# Mutating a minibinder against a CsbD-like protein

The starting design is a 94-residue helical minibinder, and its target is a CsbD-like domain-containing protein from Nitrosomonadales. All structures and binding effects described here are computed, not measured.

Target sequence: MNWDHIENNWDDFKGKIKQNWTEISDQQLEMVAGKRDRFARVIQRTYHIGPSEAELQLSDWQNSQINIDGHFYARSPLLHKHF

Starting binder: SPKISREALEKRLKEFAEILRSYGYPEEDIERAKKALIVIYEEAGKGLRLLEPPMTKEEAEKAIKKAIEEGKKRGFMPTVSQLARIYSRFLEPQ

Backbone model:
Amino acid sequence: MNWDHIENNWDDFKGKIKQNWTEISDQQLEMVAGKRDRFARVIQRTYHIGPSEAELQLSDWQNSQINIDGHFYARSPLLHKHF
Amino acid sequence: SPKISREALEKRLKEFAEILRSYGYPEEDIERAKKALIVIYEEAGKGLRLLEPPMTKEEAEKAIKKAIEEGKKRGFMPTVSQLARIYSRFLEPQ
């Protein structure tokens, strides 16, 4: 999924983000405002990890986002529940 | 420790791949997981990340199982980069 779609629908992704990065607060997500570079920095600072690790987490999460008929699904070999 | 021999790294990557395969992750995801684990070790050696308390192999495997079970309750599987973070806490050869 491209980031322009995520940015334009930021409120729809906040819940999924908190499921994946449970330590990121609502205030931090408001400050990110859908900007990818800001989100990568929030991941680095909140989890005390390096930039390459944060980018891998972020790209892996971004590539796992599938939107089917208004529902969001993580890409997984076990998508049986949502197909 | 943040430093790991090539032989210990290869064994660690193989064992991690077998765990992920047992949960049904496809091979392309497993390859990304191995790359993530390598990046974690590299950046730990550069001082670019906080060192988390180490786990035994058994503790890391249980934490991965728990993360997968929690994700399934919410309708998704954890990303392999998140699982690599958990497995990276297994620092000692067993």
């Amino acid at each position: 999924m491209n980031w322009d779609h995520i940015e334009n629908n930021w409120d729809d992704f906040k819940g999924k983000i908190k499921q994946n990065w449970t330590e990121i607060s609502d205030q931090q997500l408001e400050m990110v405002a859908g900007k990818r570079d800001r989100f990568a920095r929030v991941i680095q600072r909140t989890y005390h990890i390096g930039p390459s690790e944060a980018e891998l987490q972020l790209s892996d999460w971004q590539n796992s986002q599938i939107n089917i008929d208004g529902h969001f699904y993580a890409r997984s070999p076990l998508l049986h529940k949502h197909f | 420790s943040p430093k790991i021999s090539r032989e210990a790294l290869e064994k660690r990557l193989k064992e991690f791949a077998e765990i992920l395969r047992s949960y049904g992750y496809p091979e392309e995801d497993i390859e990304r997981a191995k790359k993530a684990l390598i990046v974690i070790y590299e950046e730990a050696g550069k001082g670019l990340r906080l060192l988390e308390p180490p786990m035994t192999k058994e503790e890391a495997e249980k934490a991965i199982k728990k993360a997968i079970e929690e994700g399934k309750k919410r309708g998704f599987m954890p990303t392999v980069s998140q699982l690599a973070r958990i497995y990276s806490r297994f620092l000692e050869p067993q």

Binder helix 2 lies against a target helix. Its Val39 and Ile40 pack around target Glu53, its Glu43 hydrogen-bonds to Ser52 and the nearby backbone, and its Asp29 and Arg32 form salt bridges with Arg75 and Asp60, respectively. Binder Ser81, in helix 4, also hydrogen-bonds to Asp60. Two binder loops, carrying Tyr25 and Met77, meet the target loop that runs from Ser76 to Leu78.

Each mutant is made from, and compared with, the best design so far, called the template. Mutations always refer to the binder.

## Lys73Pro

With Lys73Pro, the binder is predicted to bind worse. Lys73 has no steady target contact, yet the mutant cannot be placed reliably. Proline lacks a backbone NH and may distort helix 3, where this residue sits.

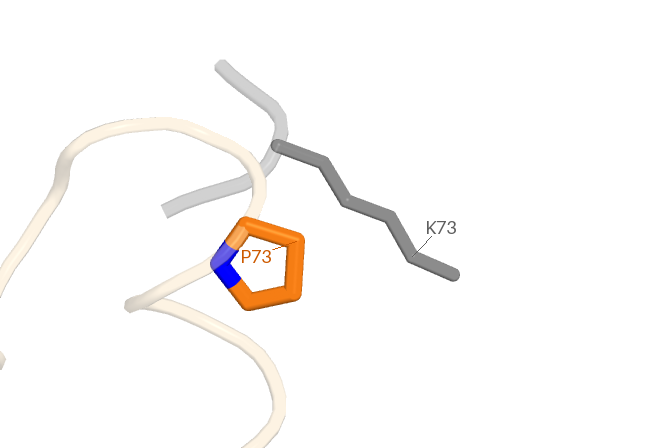
Lys73Pro, with the old side chain gray and the new one orange; target residues, blue in the close-ups, are too distant to appear here. The close-ups each come from a single predicted structure, whose polar contacts are dashed; some don't hold up in repeat predictions, and the text doesn't count them.

## Met77Phe

Met77Phe is expected to strengthen binding. In this loop, methionine packs against target Ser76 and Leu78, and phenylalanine keeps both while adding Pro77. A flat aromatic face plausibly suits the proline ring better than a flexible chain does. Binder Tyr25 also gains Leu78, while binder Glu28 loses a salt bridge to Arg75. This mutant becomes the template.

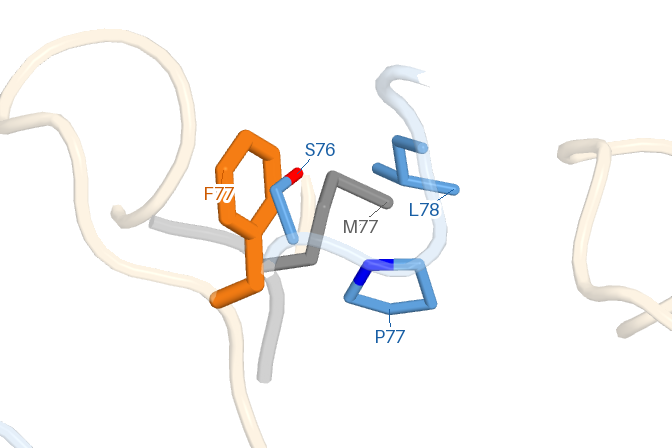
Met77Phe beside target Ser76, Pro77 and Leu78.

## Thr79Leu

The Thr79Leu variant probably binds far worse. Thr79, in the loop before helix 4, rests against target Asp60, and with leucine no dependable complex emerges. The larger side chain may be hard to accommodate in this template.

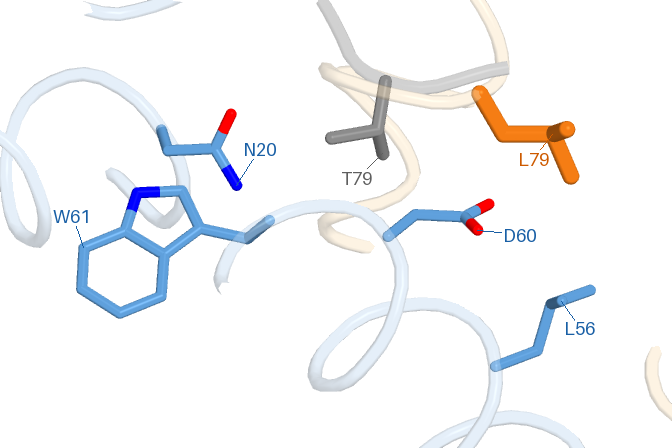
Thr79Leu with target Asn20, Leu56, Asp60 and Trp61.

## Asp29Tyr, Val39Thr and Phe76Arg

Asp29Tyr, Val39Thr and Phe76Arg together give a binder that is likely much looser than the template. In the template, Asp29 pairs with target Arg75, Val39 packs on Ser52, Glu53 and Leu56, and the loop residue Phe76 touches Gln19 and Asn20. The mutant's placement is uncertain, and the three effects cannot be separated.

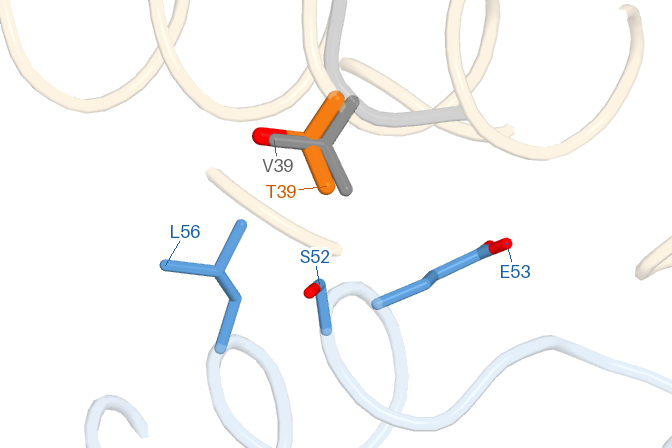
Val39Thr with target Ser52, Glu53 and Leu56.

## Tyr25Lys, Glu43Lys and Ile68Val

The Tyr25Lys, Glu43Lys and Ile68Val mutations severely compromise predicted affinity and leave no clear binding mode. Ile68, in helix 3, only grazes target Leu78, so the other two are likelier causes. Lysine replaces both the ring lying on target Pro77 and Leu78 and the carboxylate that accepts hydrogen bonds at Ser52 and Glu53.

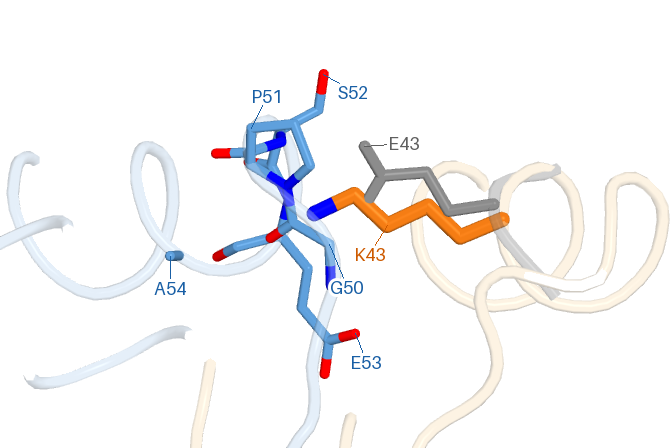
Glu43Lys laid onto the template's pose, near target Gly50 through Ala54.

## Ile40Asn

As for Ile40Asn, the binder ends up with weaker predicted binding. Both side chains contact target Glu53 from helix 2, but binder Tyr25 loses Leu78. A polar amide probably covers the aliphatic part of the glutamate less well than isoleucine does.

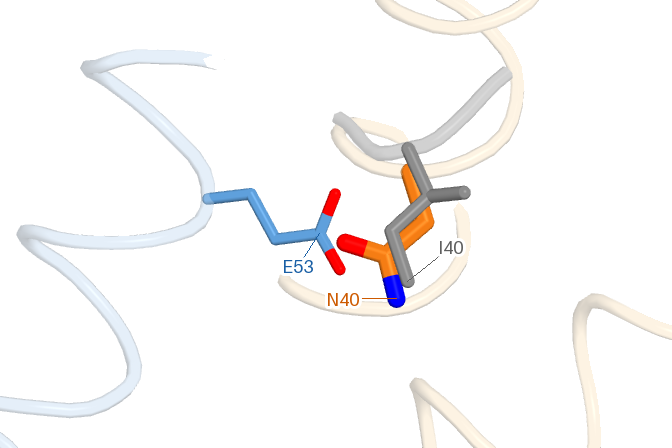
Ile40Asn against target Glu53.

## Tyr25Phe and Phe77Met

Tyr25Phe with Phe77Met is expected to weaken binding. Both positions still touch target Pro77 and Leu78, although position 77 gives up Ser76. The result agrees with the earlier preference for phenylalanine at 77, but loss of the tyrosine hydroxyl may also contribute.

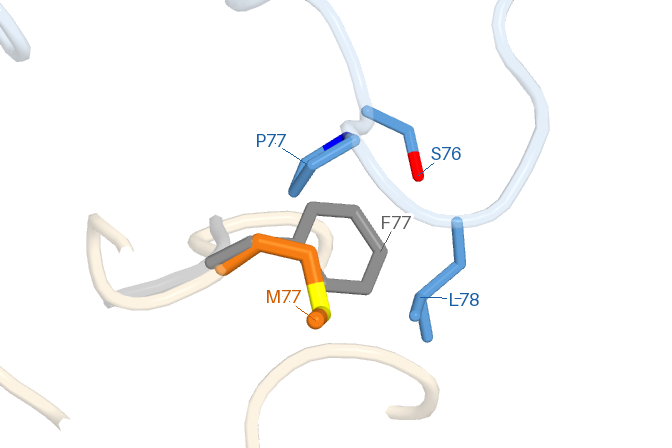
Phe77Met beside target Ser76, Pro77 and Leu78.

## Arg32Ser and Ala36Leu

The Arg32Ser, Ala36Leu variant probably binds much more poorly, and its position on the target is unresolved. Serine cannot replace the salt bridge to target Asp60. One turn along helix 2, leucine adds bulk where alanine just reaches target Leu56. Either lost charge or crowding could be responsible.

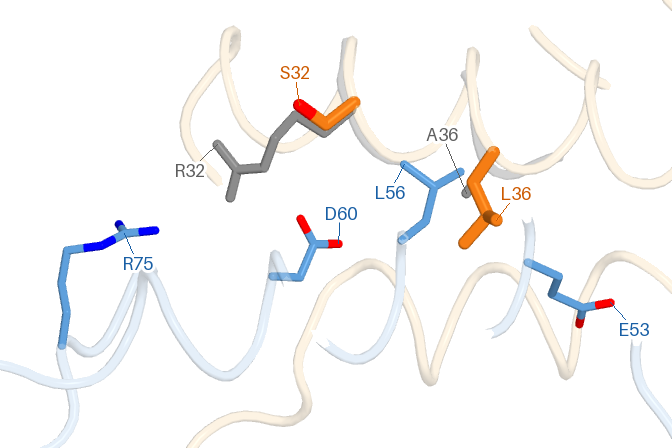
Arg32Ser and Ala36Leu laid onto the template's pose, with target Glu53, Leu56, Asp60 and Arg75.

## Tyr23Leu, Leu48His and Arg85Leu

With Tyr23Leu, Leu48His and Arg85Leu, binding is likely far looser, and no reliable pose is found. Tyr23 in helix 1 and Arg85 in helix 4 only brush the target. Binder Leu48, in a loop, bonds to target Gly50 through its backbone, which histidine could also do. These contacts do not explain the loss.

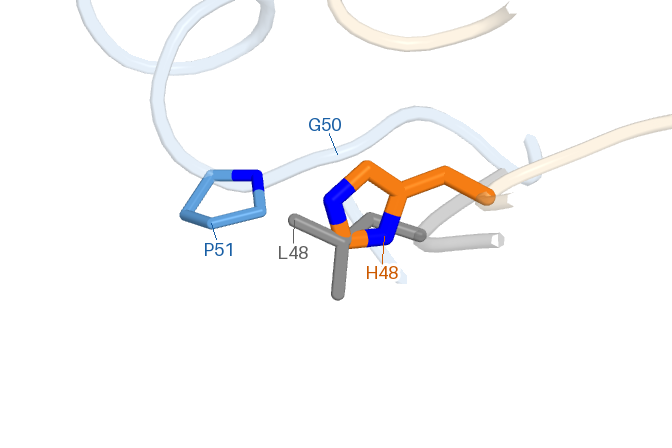
Leu48His near target Gly50 and Pro51.

## Asp29Tyr

The Asp29Tyr mutation alone sharply reduces predicted affinity. It exchanges the salt bridge to target Arg75 for a bulky, neutral ring, and the complex becomes ill-defined. In this template, the ring apparently finds nothing to make up for the change.

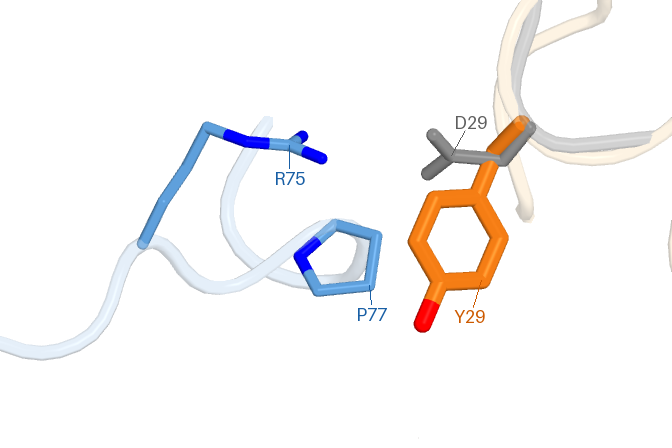
Asp29Tyr laid onto the template's pose, near target Arg75 and Pro77.

## Glu28Lys

With Glu28Lys, the binder is predicted to bind about as well as before. This helix 2 position has had no steady target contact since Met77Phe, and lysine makes none, which probably explains why reversing the charge matters so little. The template is kept.

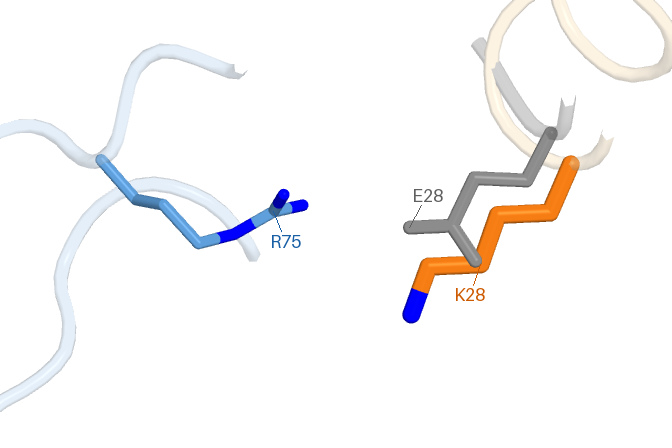
Glu28Lys near target Arg75.

## Val39Asn, Val80Asn and Ser81Tyr

Val39Asn, Val80Asn and Ser81Tyr are expected to weaken binding greatly, with no trustworthy arrangement remaining. Asparagine replaces one valine that packs on target Leu56 and another that skims Asp60. Tyrosine replaces a small serine that hydrogen-bonds to Asp60 and the Leu56 backbone. Crowding at 81 is plausible but is not isolated.

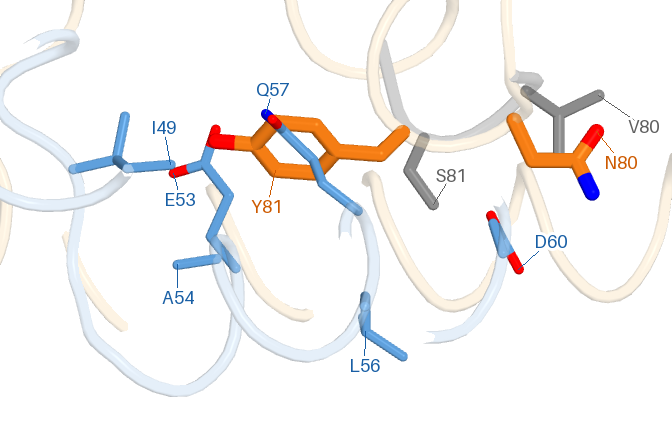
Ser81Tyr and Val80Asn laid onto the template's pose, with target residues including Leu56, Gln57 and Asp60.

## Asp29Glu, Arg74Phe and Thr79Val

The Asp29Glu, Arg74Phe, Thr79Val variant probably binds about as well as the template, which is retained. Valine, similar in shape to threonine, still packs on target Asp60, and position 74 in helix 3 makes no steady contact either way. The binder shifts, Glu29 fails to keep the Arg75 salt bridge, and Tyr25 leaves target Pro77 and Leu78. The contacts do not show what offsets these losses.

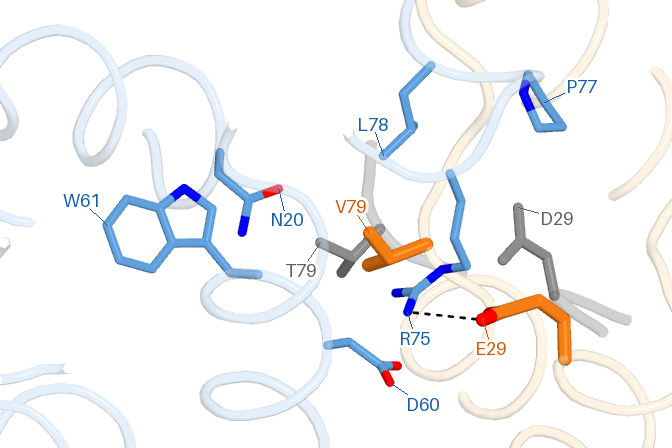
Thr79Val and Asp29Glu with target residues including Asp60, Trp61 and Arg75.

## Tyr25Gln and Glu43Leu

Tyr25Gln with Glu43Leu is likely to bind far more loosely than the template, and the mutant has no well-defined placement. Glutamine offers no ring to target Pro77 and Leu78, and leucine cannot accept hydrogen bonds from Ser52 or the Glu53 backbone. Either loss may be decisive.

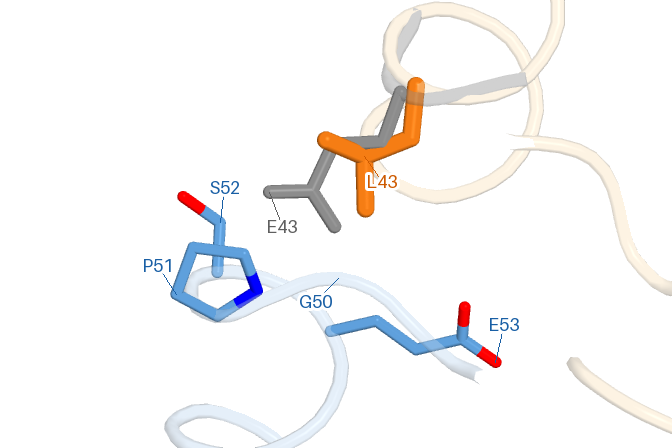
Glu43Leu laid onto the template's pose, beside target Gly50 through Glu53.

## Val39Thr and Thr79Leu

The Val39Thr and Thr79Leu mutations boost predicted affinity. Threonine at 39 keeps target Ser52 and Leu56 but releases Glu53. Leu79 reaches beyond Asp60 to Asn20, Trp21 and Trp61, whose indole rings suit a hydrophobic partner. Binder Tyr25 loses Leu78.

Thr79Leu alone fared very badly on the same template, so its outcome depends on position 39. Perhaps threonine lets the binder settle in a way that admits the leucine. Both mutations enter the template.

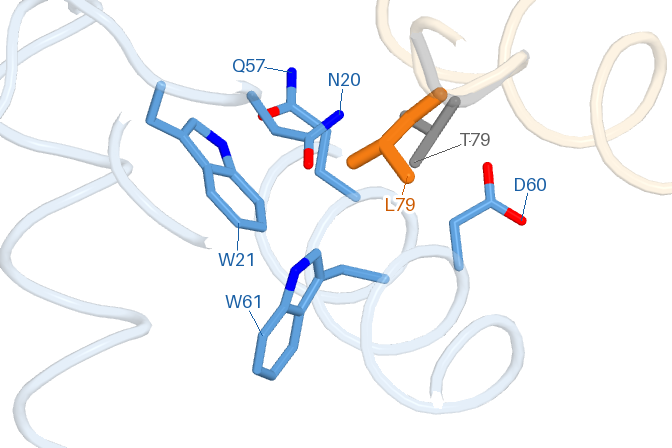
Thr79Leu with target Asn20, Trp21, Gln57, Asp60 and Trp61.

## Asp29Tyr, Arg49Thr and Phe76Arg

With Asp29Tyr, Arg49Thr and Phe76Arg, the binder ends up binding better in the prediction. Tyr29 gives up the Arg75 salt bridge and packs on target Pro77. In the loop after helix 2, Thr49 keeps target Ile49 and trades a salt bridge with Glu53 for a hydrogen bond to the His48 backbone. Binder Arg85 now pairs with Glu53 instead. Arg76 adds a hydrogen bond to the existing packing on target Gln19, while binder Tyr25 regains Leu78 and Leu79 gains Gln57.

No single mutation can be credited, but Tyr29, harmful earlier, is evidently acceptable in these surroundings. All three are carried forward.

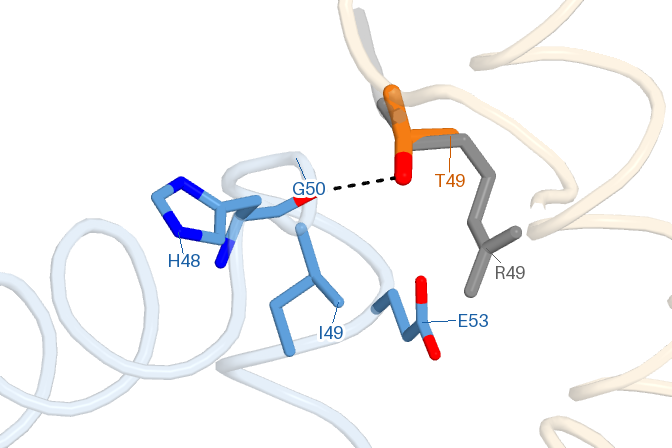
Arg49Thr with target His48, Ile49, Gly50 and Glu53.

## Glu43Lys and Gln82Ser

Glu43Lys with Gln82Ser is expected to weaken binding drastically, leaving the pose in doubt. Lysine might seem a good partner for nearby target Glu53, but it cannot accept the hydrogen bonds that Glu43 does. Serine is probably too short to replace Gln82, which reaches from helix 4 to target Gln57 and the Asn20 backbone.

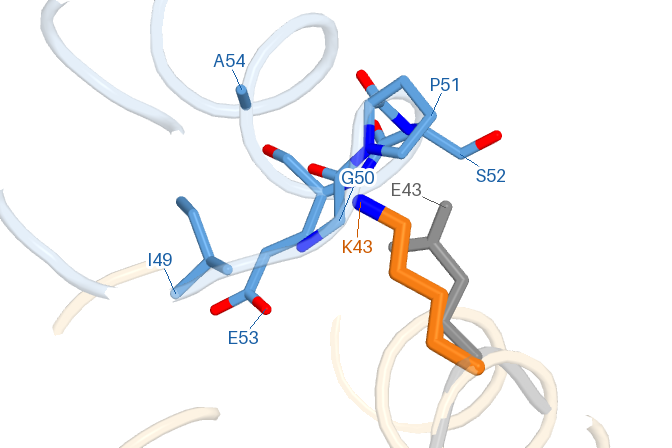
Glu43Lys laid onto the template's pose, near target Ile49 through Ala54.

## Tyr25Phe, Ile40Met and Phe77Leu

The Tyr25Phe, Ile40Met, Phe77Leu variant probably binds far worse. Met40 still touches target Glu53, but the binder shifts: Phe25 has no steady contact, and Leu77 meets only Ser76. Binder Tyr29 also leaves target Pro77. The aromatic cover over Pro77 and Leu78 thus comes apart, a plausible cause of the decline.

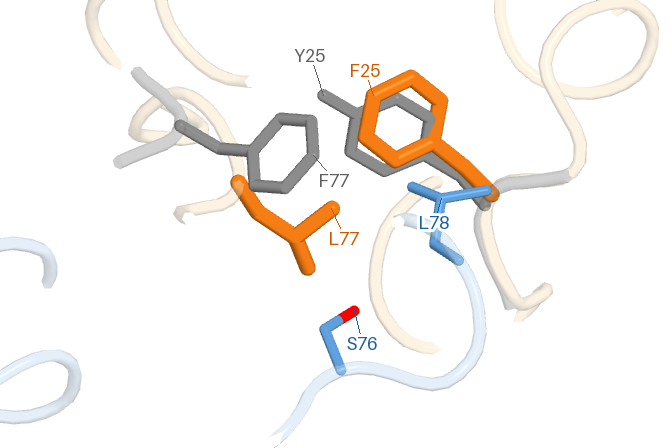
Phe77Leu and Tyr25Phe, with the template laid onto the new pose, near target Ser76 and Leu78.

## The final design

The best design carries Asp29Tyr, Val39Thr, Arg49Thr, Phe76Arg, Met77Phe and Thr79Leu. It is predicted to bind far better than the starting design, with a confidently modelled interface.

Final binder: SPKISREALEKRLKEFAEILRSYGYPEEYIERAKKALITIYEEAGKGLTLLEPPMTKEEAEKAIKKAIEEGKKRGRFPLVSQLARIYSRFLEPQ

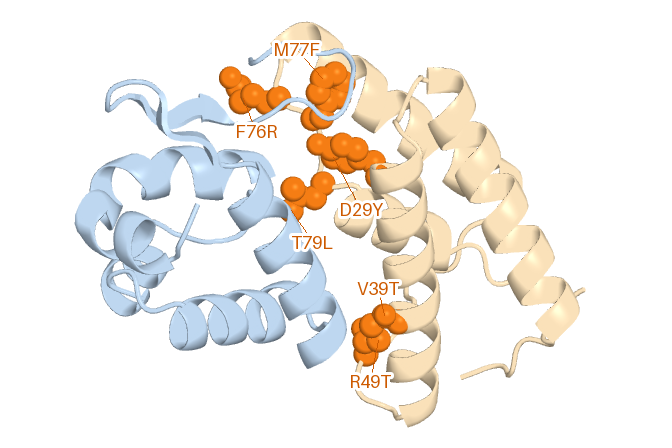
The final complex, with the target pale blue, the binder pale orange and the mutated side chains as orange spheres.

## What this target wants from a binder

The predictions favor aromatic rings against target Pro77 and Leu78, supplied by binder Tyr25 and Phe77 and joined at Pro77 by Tyr29. They favor leucine at binder position 79, facing target Trp21 and Trp61, when threonine occupies 39. Isoleucine at 40 is preferred to asparagine against target Glu53.

Polar contacts surround this packing. Binder Glu43 accepts hydrogen bonds at target Ser52 and Glu53, and every mutant replacing it fares far worse, although each carries other changes. Target Asp60 is met by binder Arg32 and the small Ser81, and Glu53 by Arg85. Binder Thr49, Arg76 and Gln82 hydrogen-bond to target His48, Gln19 and Asn20, respectively.

The predictions argue against proline at 73 in helix 3, against losing the rings at 25 and 77, and, less directly, against added bulk at 36 or 81. They also caution against introducing Leu79 or Tyr29 alone, since each appears in an improved design only alongside other mutations.